Changing a nanobody against an Aliivibrio Hpt domain-containing protein

Target, an Hpt domain-containing protein from Aliivibrio: MNRNQEISYIDKHVFLLATGVEYLSTTGERFREIAKKGLLSIQLEFREASVSNVLCLQLVHKLKSIVSSVGAIYITRICIKIEQYKDVLCPASIYVHLDLLLQNLISSLD

Starting binder, a nanobody (VHH): DVQLQASGGGSVQAGGSLRLSCVASQNISPNAPMGWYRQVPGSQRERVALIYRNDTDYAGSVEGRFTISRDNAKNSIYLQMNNLKPEDSAVYYCRAFDGRDYWGQGTQVTVSS

A model of the two together, with the target as the first chain:
């Protein structure tokens, strides 16, 4: 598993704790699909925001809510750090990195 | 920090209906899974109904009789319980997971035959 795949890791026990259903159950599949649609939508919003080269913290807050609810524990921590260090981070680098992480996370929700 | 208040319980004859409400003291993310659980004395708490965004899940014993709903503007979830049976008697707890686990204090439902 490469580093980006490791960072996009979903903790299935945290998924159960957060959602109340098993990751591989029929209901878990439906909940993962709902989260996947939300992540696809926010990925487009990040791509649109990236043209301004200004970090949109409202989108980071929205992403944090989705990823924490599905047990993406490392991406959740990344979102917290982005909020904490917003004044010293490079927006272009953040947008590129988040897009890759979202791509890997969306694939792992299949 | 966030407090959940469940209400709407009471006593009803079999076949009757009740509507439970659960109000959060603060905004809960629309992406937070929420639900209803129930417990009879001496037994473990069991899942009754879940809601995640606009999708729902029900325990087999309540499928078709109970309906969970969510009003994000009021920070509330509801449980409409129709065609109640004596085995539905329990304390009903609401739950939300929004970064951490939050539980309500419960509301008693008693169904007599």
């Amino acid at each position: 598993m490469n580093r980006n795949q490791e960072i996009s890791y979903i903790d299935k026990h945290v998924f159960l704790l957060a959602t109340g259903v098993e990751y591989l159950s029929t209901t878990g599949e439906r909940f993962r699909e709902i989260a996947k649609k939300g992540l696809l939508s926010i990925q487009l919003e990040f791509r649109e925001a990236s043209v301004s080269n200004v970090l949109c913290l409202q989108l980071v807050h929205k992403l944090k809510s989705i990823v924490s609810s599905v047990g993406a524990i490392y991406i959740t921590r990344i979102c917290i750090k982005i909020e904490q260090y917003k004044d010293v981070l490079c927006p272009a680098s953040i947008y590129v990195h988040l897009d890759l992480l979202l791509q890997n996370l969306i694939s792992s929700l299949d | 920090d966030v407090q959940l208040q469940a209400s709407g319980g009471g006593s009803v004859q079999a076949g009757g209906s009740l509507r439970l409400s659960c109000v959060a003291s603060q905004n809960i993310s629309p992406n937070a899974p929420m639900g209803w659980y129930r417990q009879v004395p001496g037994s473990q708490r069991e899942r009754v109904a879940l809601i995640y965004r606009n999708d729902t899940d029900y325990a087999g014993s309540v499928e078709g009789r109970f309906t969970i709903s969510r009003d994000n503007a009021k920070n509330s979830i509801y449980l409409q319980m129709n065609n109640l049976k004596p085995e539905d008697s329990a304390v009903y707890y609401c739950r939300a997971f929004d970064g951490r686990d939050y539980w309500g204090q419960g509301t008693q439902v008693t169904v007599s035959s």

The site is largely helical. It includes target Leu17 to Thr19, the loop residues Gly20 and Val21, a stretch bearing Thr27, Arg30, Phe31, Ile34 and Ala35, and another running from His61 to Val70. The nanobody meets it with all three CDR loops and framework Arg47. Residues are numbered sequentially along each chain, not by an antibody scheme.

All structures and outcomes here are computed predictions, untested by experiment. Each round changes the running best and is compared with it.

1. What does Asp57→Ser do in CDR2? Result: It is predicted to be very harmful. Asp57 hydrogen-bonds to target Thr27, rests against it and forms a salt bridge with target Arg30. With serine, the model cannot place the binder reliably, perhaps because a short, neutral side chain cannot replace the carboxylate.

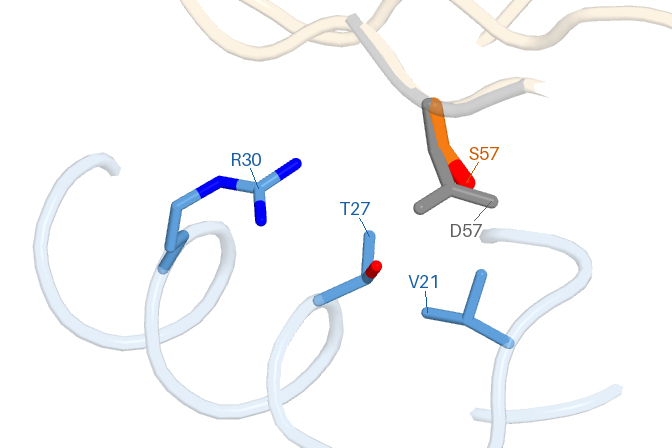
Asp57→Ser, overlaid on the earlier pose near target Val21, Thr27 and Arg30, with the old side chain gray, the new one orange and target residues blue. These views use one predicted model apiece and draw its polar contacts as dashes; the text counts only contacts that most of the models share.

2. How does Tyr52→Leu + Asp57→Lys fare in CDR2? Result: The pair ranks far worse, and its placement is uncertain. Leucine removes a ring that lies against target Phe31 and Ile34, while lysine puts a positive charge where target Arg30 had an acidic partner. Either could be responsible.

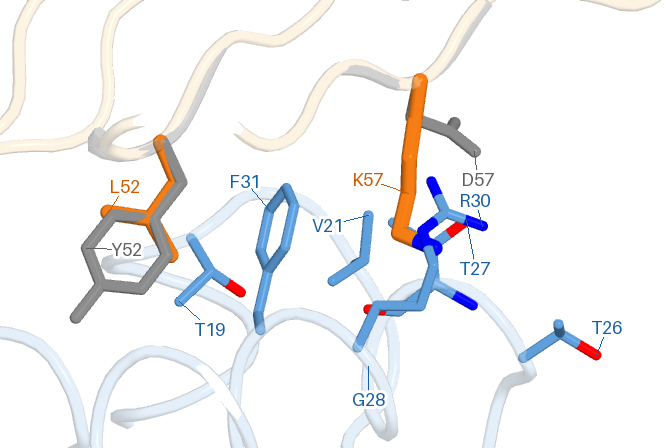
Tyr52→Leu + Asp57→Lys, overlaid on the earlier pose near target Arg30 and Phe31.

3. What follows from Arg53→Glu + Arg95→Asn, in CDR2 and CDR3? Result: Binding is much less likely, by the model. Arg53 lies against target Ile34, and Arg95 hydrogen-bonds to the backbone of target Leu17. No dependable complex emerges. Glutamate may suit the nonpolar contact poorly, or asparagine may be too short for the bond.

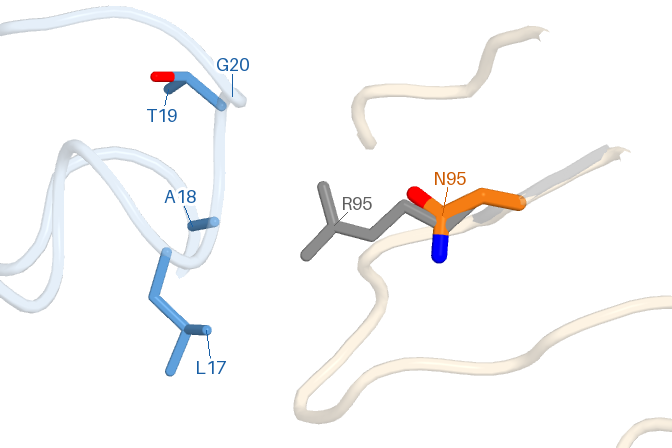
Arg95→Asn, overlaid on the earlier pose beside target Leu17 to Gly20.

4. What about Tyr52→Met + Asp55→Gln in CDR2? Result: The pair is expected to enhance affinity and becomes the running best. Met52 keeps tyrosine's contact with target Phe31 but not Ile34. Gln55 still lies against target Arg30, Phe31 and Ile34, without the salt bridge, and Arg47 loses its hydrogen bond to target Gly20. Lost contacts do not explain a gain, though a neutral amide may sit more comfortably than an acid beside nonpolar residues.

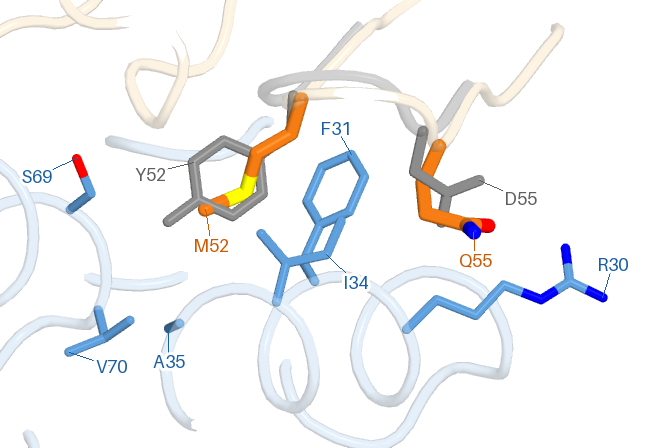
Tyr52→Met + Asp55→Gln with target Arg30, Phe31 and Ile34.

5. How does CDR2 take Leu50→Gly + Arg53→Tyr? Result: This variant ranks worse. Leu50 covers target Gly20, whereas glycine has no side chain and makes no lasting contact. Tyr53 touches target Ile34 as arginine does. The uncovered loop is a possible cost, but the two changes are not separated here.

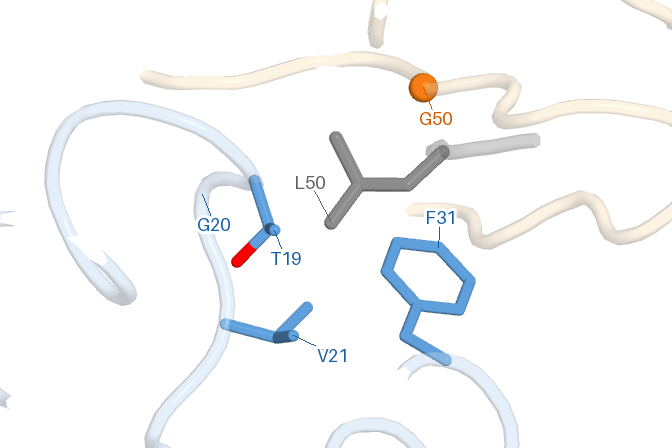
Leu50→Gly near target Thr19, Gly20, Val21 and Phe31.

6. What comes of Pro33→Ser + Asp57→Thr, in CDR1 and CDR2? Result: Much weaker binding is predicted, with no reliable pose. Pro33 sits against target Thr19 and Ser69, and Asp57 bonds to target Thr27. Serine gives up proline's rigid, nonpolar ring, and threonine removes a carboxylate whose loss is already costly in round 1.

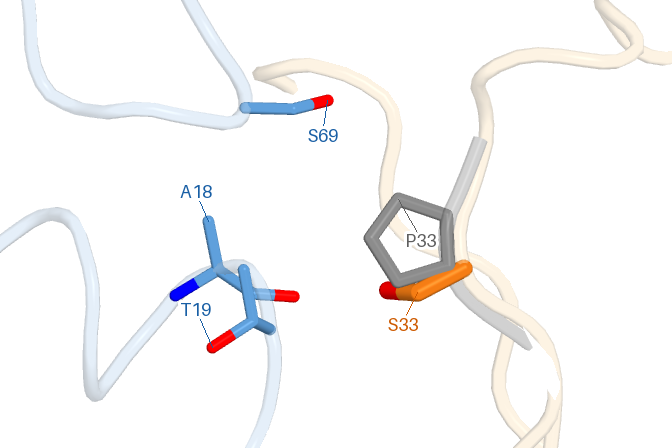
Pro33→Ser, overlaid on the earlier pose beside target Ala18, Thr19 and Ser69.

7. What does Arg53→Tyr do alone? Result: It is predicted to be very harmful. Arginine's contact with target Ile34 gives way to an uncertain placement of the whole binder. A rigid ring may fit these surroundings less easily than a flexible chain, although the contacts do not explain why the same tyrosine does less damage alongside Gly50 in round 5.

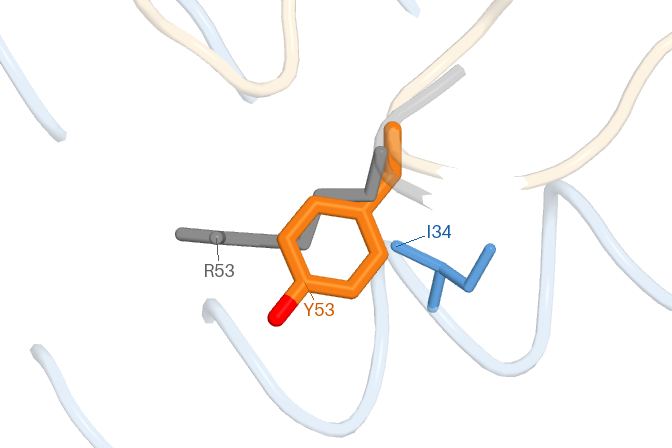
Arg53→Tyr beside target Ile34.

8. How does Asn31→Thr fare in CDR1? Result: The variant is predicted to bind more tightly and is carried forward. Asn31 rests on target Ile66, while threonine only grazes target Ile34 and Ile66. Arg47 regains its hydrogen bond to the backbone of target Gly20. The benefit may therefore come from how the binder settles, rather than from threonine's own contacts.

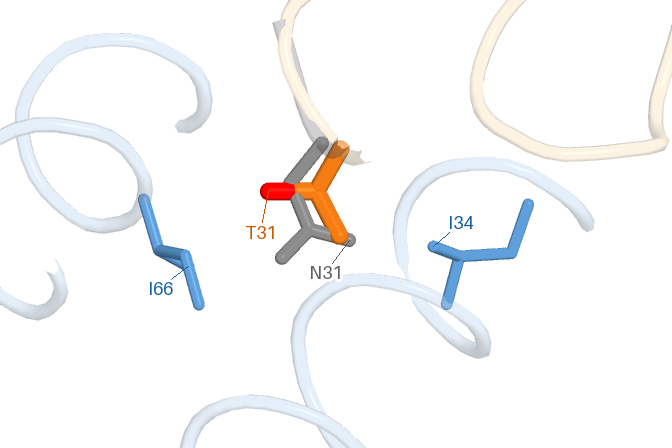
Asn31→Thr with target Ile34 and Ile66.

9. What happens with Arg53→Phe in CDR2? Result: It ranks far worse. Arginine touches only target Ile34, while phenylalanine also reaches Ala35, Ile66, Ser69 and Val70. But the pose shifts. Despite new contacts from binder Thr31 and Leu50, Pro33 leaves target Thr19, Leu50 leaves target Gly20, and Gln55 no longer rests on target Arg30. The ring seems to gain its nonpolar contacts at the expense of the wider fit.

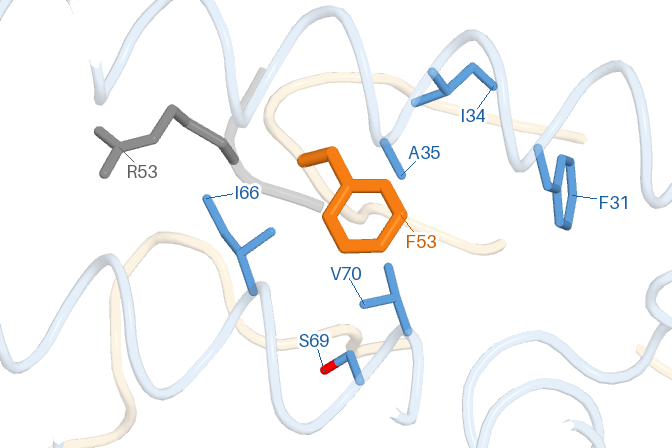
Arg53→Phe near target Ile34, Ala35, Ile66, Ser69 and Val70, with the old binder overlaid on the new pose.

10. And Arg53→Phe + Phe97→Tyr, in CDR2 and CDR3? Result: The pair is expected to reduce affinity sharply. Phe53 extends from target Ile34 to Ala35 and Ile66, while Tyr97 keeps target Ala18 but loses Ser68 and Ser69. Pro33 again leaves target Thr19, and both Arg47 and Leu50 leave target Gly20. The resemblance to round 9 suggests the same difficulty with Phe53.

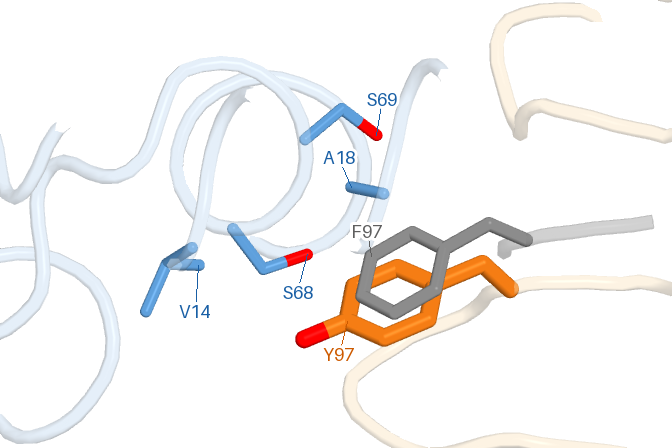
Phe97→Tyr near target Val14, Ala18, Ser68 and Ser69.

11. What is the effect of Met52→Phe + Phe97→Tyr? Result: The pair is predicted to be harmless but no real help, so the running best stays. Phe52 adds target Ala35 and Ser69 to methionine's current contacts with Phe31 and Ile34. Tyr97 retains only target Ala18. Binder Thr31 gains a hydrogen bond to target Ser65 as Asp98 loses one, so gains and losses may cancel.

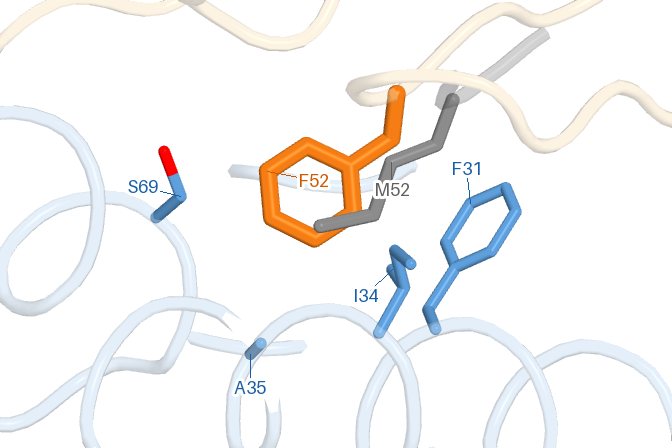
Met52→Phe with target Phe31, Ile34, Ala35 and Ser69.

12. How does CDR2 take Leu50→Asp + Gln55→Leu? Result: By the model, this variant is far less likely to bind, and it has no trustworthy pose. Aspartate brings a charge to leucine's place against target Gly20. Leu55 removes an amide lying by target Arg30, Phe31 and Ile34. Burying the acid or losing that polar group could each be costly.

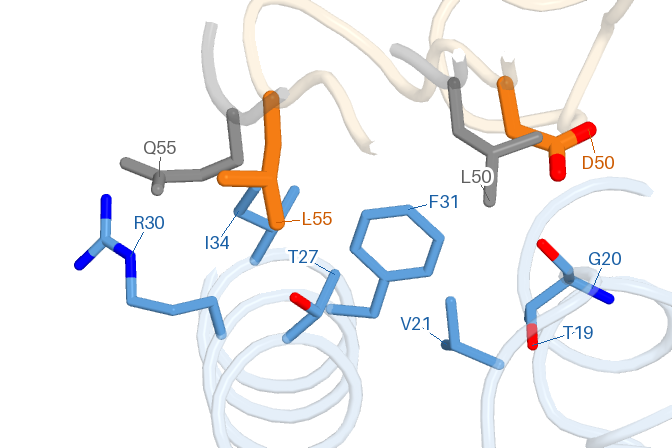
Leu50→Asp + Gln55→Leu near target Gly20, Arg30, Phe31 and Ile34.

13. What does Thr31→Gly + Phe97→Tyr do, in CDR1 and CDR3? Result: It ranks far worse. Gly31 brushes target Ser65 and Ser69, where threonine brushes Ile34 and Ile66. Tyr97 keeps target Ala18 and Ser68 but loses Ser69, and Met52 loses target Ile34. Gln55 and Thr56 gain hydrogen bonds to target Arg30, so the contacts do not readily explain so large a drop.

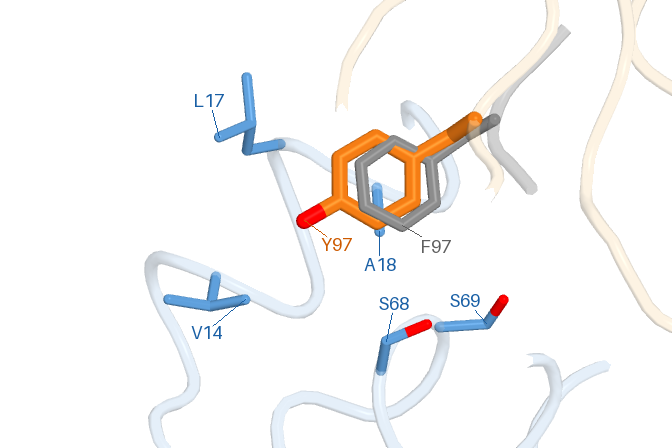
Phe97→Tyr near target Leu17, Ala18, Ser68 and Ser69.

14. What comes of Met52→Phe + Arg53→Phe in CDR2? Result: Tighter binding is predicted, and the pair joins the running best. Phe52 covers target Phe31 and Ile34, as methionine does, plus Ala35 and Ser69. Phe53 extends from target Ile34 to Ala35, Gly38 and Ile66. Binder Thr31 gains a hydrogen bond to target Ser65, and the contacts lost in round 9 survive. Since Phe53 alone ranks far worse, the neighbouring ring probably lets it fill this nonpolar patch without displacing the binder.

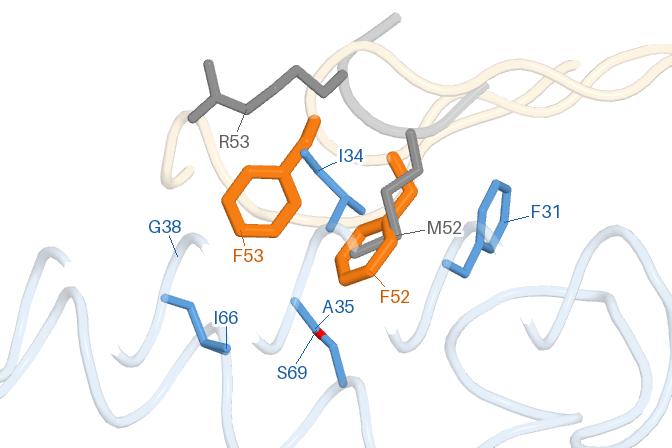
Met52→Phe + Arg53→Phe with target Phe31, Ile34, Ala35, Gly38, Ile66 and Ser69.

15. How does Leu50→Arg + Asp98→Phe fare, in CDR2 and CDR3? Result: The pair is predicted to be very harmful. Arg50 keeps leucine's contact with target Gly20 and adds a hydrogen bond to its backbone. Phe98 trades a hydrogen bond to target Ser65 for packing against His61, Lys64 and Ser65. CDR1 gains contacts, but Phe52 loses target Ile34, and Thr56 and Asp57 lose their bonds to target Arg30 and Thr27. The larger side chains may be prising CDR2 away.

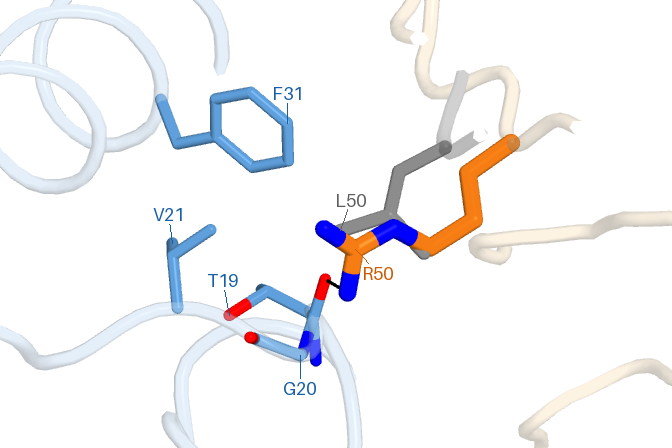
Leu50→Arg near target Thr19, Gly20, Val21 and Phe31.

16. What follows from Pro33→Val + Asn54→Lys, in CDR1 and CDR2? Result: A large loss of affinity is expected. Proline touches target Ala18, Thr19 and Ser69, but valine keeps only Thr19. Lys54 rests on target Ile34, which asparagine hardly reaches. Losing proline's compact fit is a plausible cause, though the added charge may also contribute.

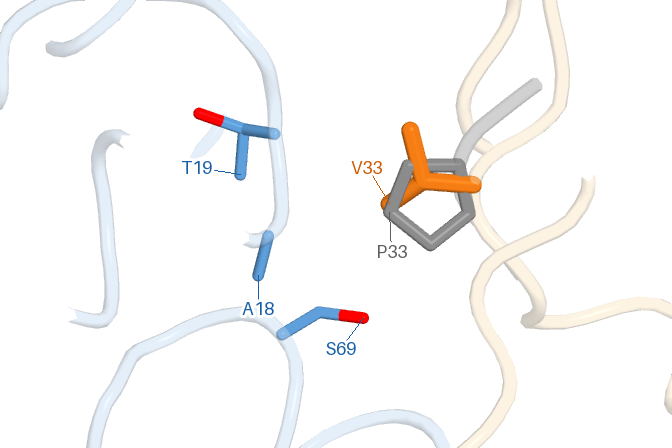
Pro33→Val with target Ala18, Thr19 and Ser69.

17. What about Phe52→Lys + Gln55→Lys in CDR2? Result: This variant ranks far worse, and the model finds no settled placement. Both original residues lie against target Phe31 and Ile34, and Gln55 also hydrogen-bonds to target Arg30. Two positive charges probably suit neither that nonpolar surface nor the nearby arginine.

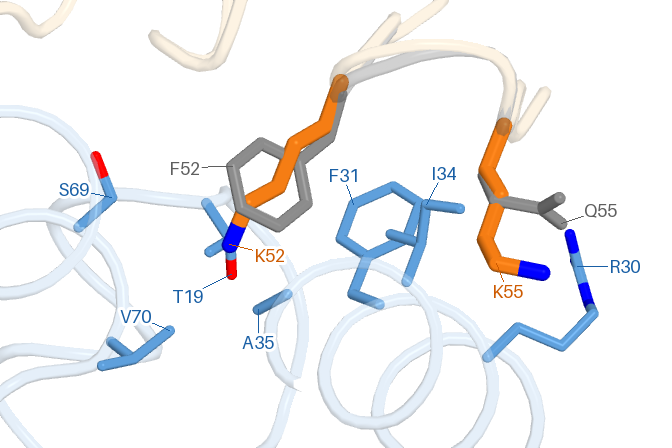
Phe52→Lys + Gln55→Lys, overlaid on the earlier pose near target Arg30, Phe31 and Ile34.

18. What does Thr31→Gly + Phe97→Tyr do on the present running best? Result: The pair is predicted to be helpful and is kept. Gly31 gives up threonine's hydrogen bond to target Ser65 and its contact with Ile66. Tyr97 stays on target Ala18 and exchanges Ser68 for Ser69, while Phe53 leaves target Gly38. These contacts do not explain the gain. The same pair ranks far worse in round 13, so its value appears to depend on Phe52 and Phe53 being present.

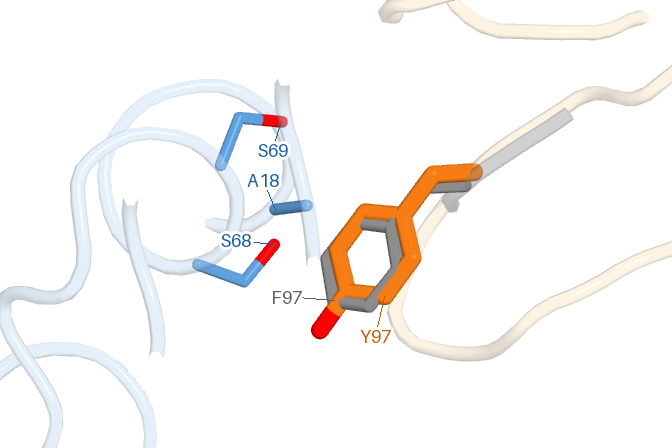
Phe97→Tyr with target Ala18, Ser68 and Ser69.

19. How does Ser29→Asn + Phe53→Leu fare, in CDR1 and CDR2? Result: The variant is predicted to bind much more weakly. Ser29 hydrogen-bonds to target Ser65, whereas asparagine only rests against it and bonds to target His61. Asp98 loses its bond to Ser65 too. Leu53 keeps phenylalanine's partners, target Ile34 and Ile66. The lost bonds or a poorer fit by leucine could account for the drop.

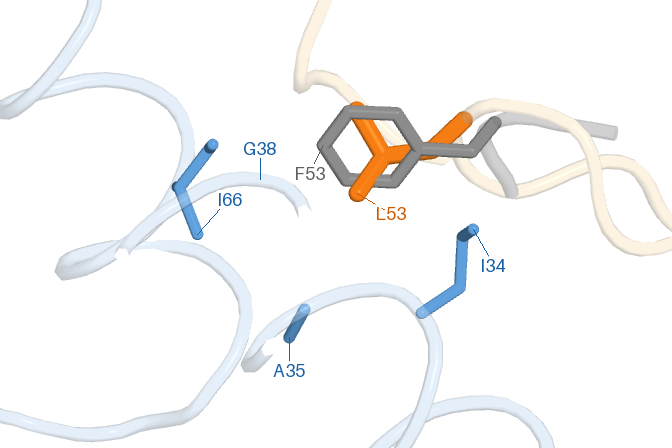
Phe53→Leu near target Ile34, Ala35, Gly38 and Ile66.

The best design overall comes from round 18 and carries Asn31→Gly + Tyr52→Phe + Arg53→Phe + Asp55→Gln + Phe97→Tyr. It ranks far better than the start, and the model is confident of its interface.

Final binder: DVQLQASGGGSVQAGGSLRLSCVASQNISPGAPMGWYRQVPGSQRERVALIFFNQTDYAGSVEGRFTISRDNAKNSIYLQMNNLKPEDSAVYYCRAYDGRDYWGQGTQVTVSS

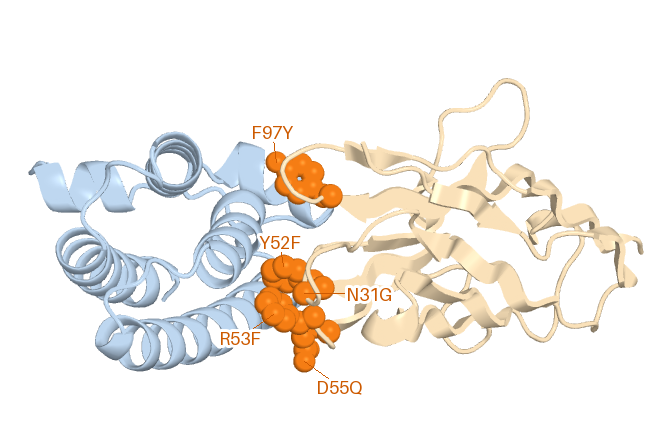
The whole final complex, with the target pale blue, the binder pale orange and side chains that differ from the start as orange spheres.

For this target, the predictions favor a nonpolar centre with hydrogen bonds around it. Binder Phe52 and Phe53 together cover target Phe31, Ile34, Ala35, Ile66 and Ser69. Beside them, neutral Gln55 and the backbone of Thr56 bond to target Arg30. Asp57 bonds to target Thr27, and every variant replacing it loses a reliable pose.

Around target Leu17 to Gly20, the favored binder keeps compact Pro33, nonpolar Leu50 and an aromatic ring at 97, with Arg47 and Arg95 reaching backbone atoms. Small, polar Ser29 and acidic Asp98 bond to target Ser65. Binder position 31 needs no direct contact, though glycine there, paired with Tyr97, is favored only alongside both phenylalanines. Much of this rests on paired changes, so individual preferences are tentative.

The predictions argue against an aromatic ring at binder position 53 without Phe52, and against variants with lysine at 52, 55 or 57 or a charge at 50. They also disfavor gaining local contacts at the cost of those with target Thr19, Gly20, Thr27 and Arg30.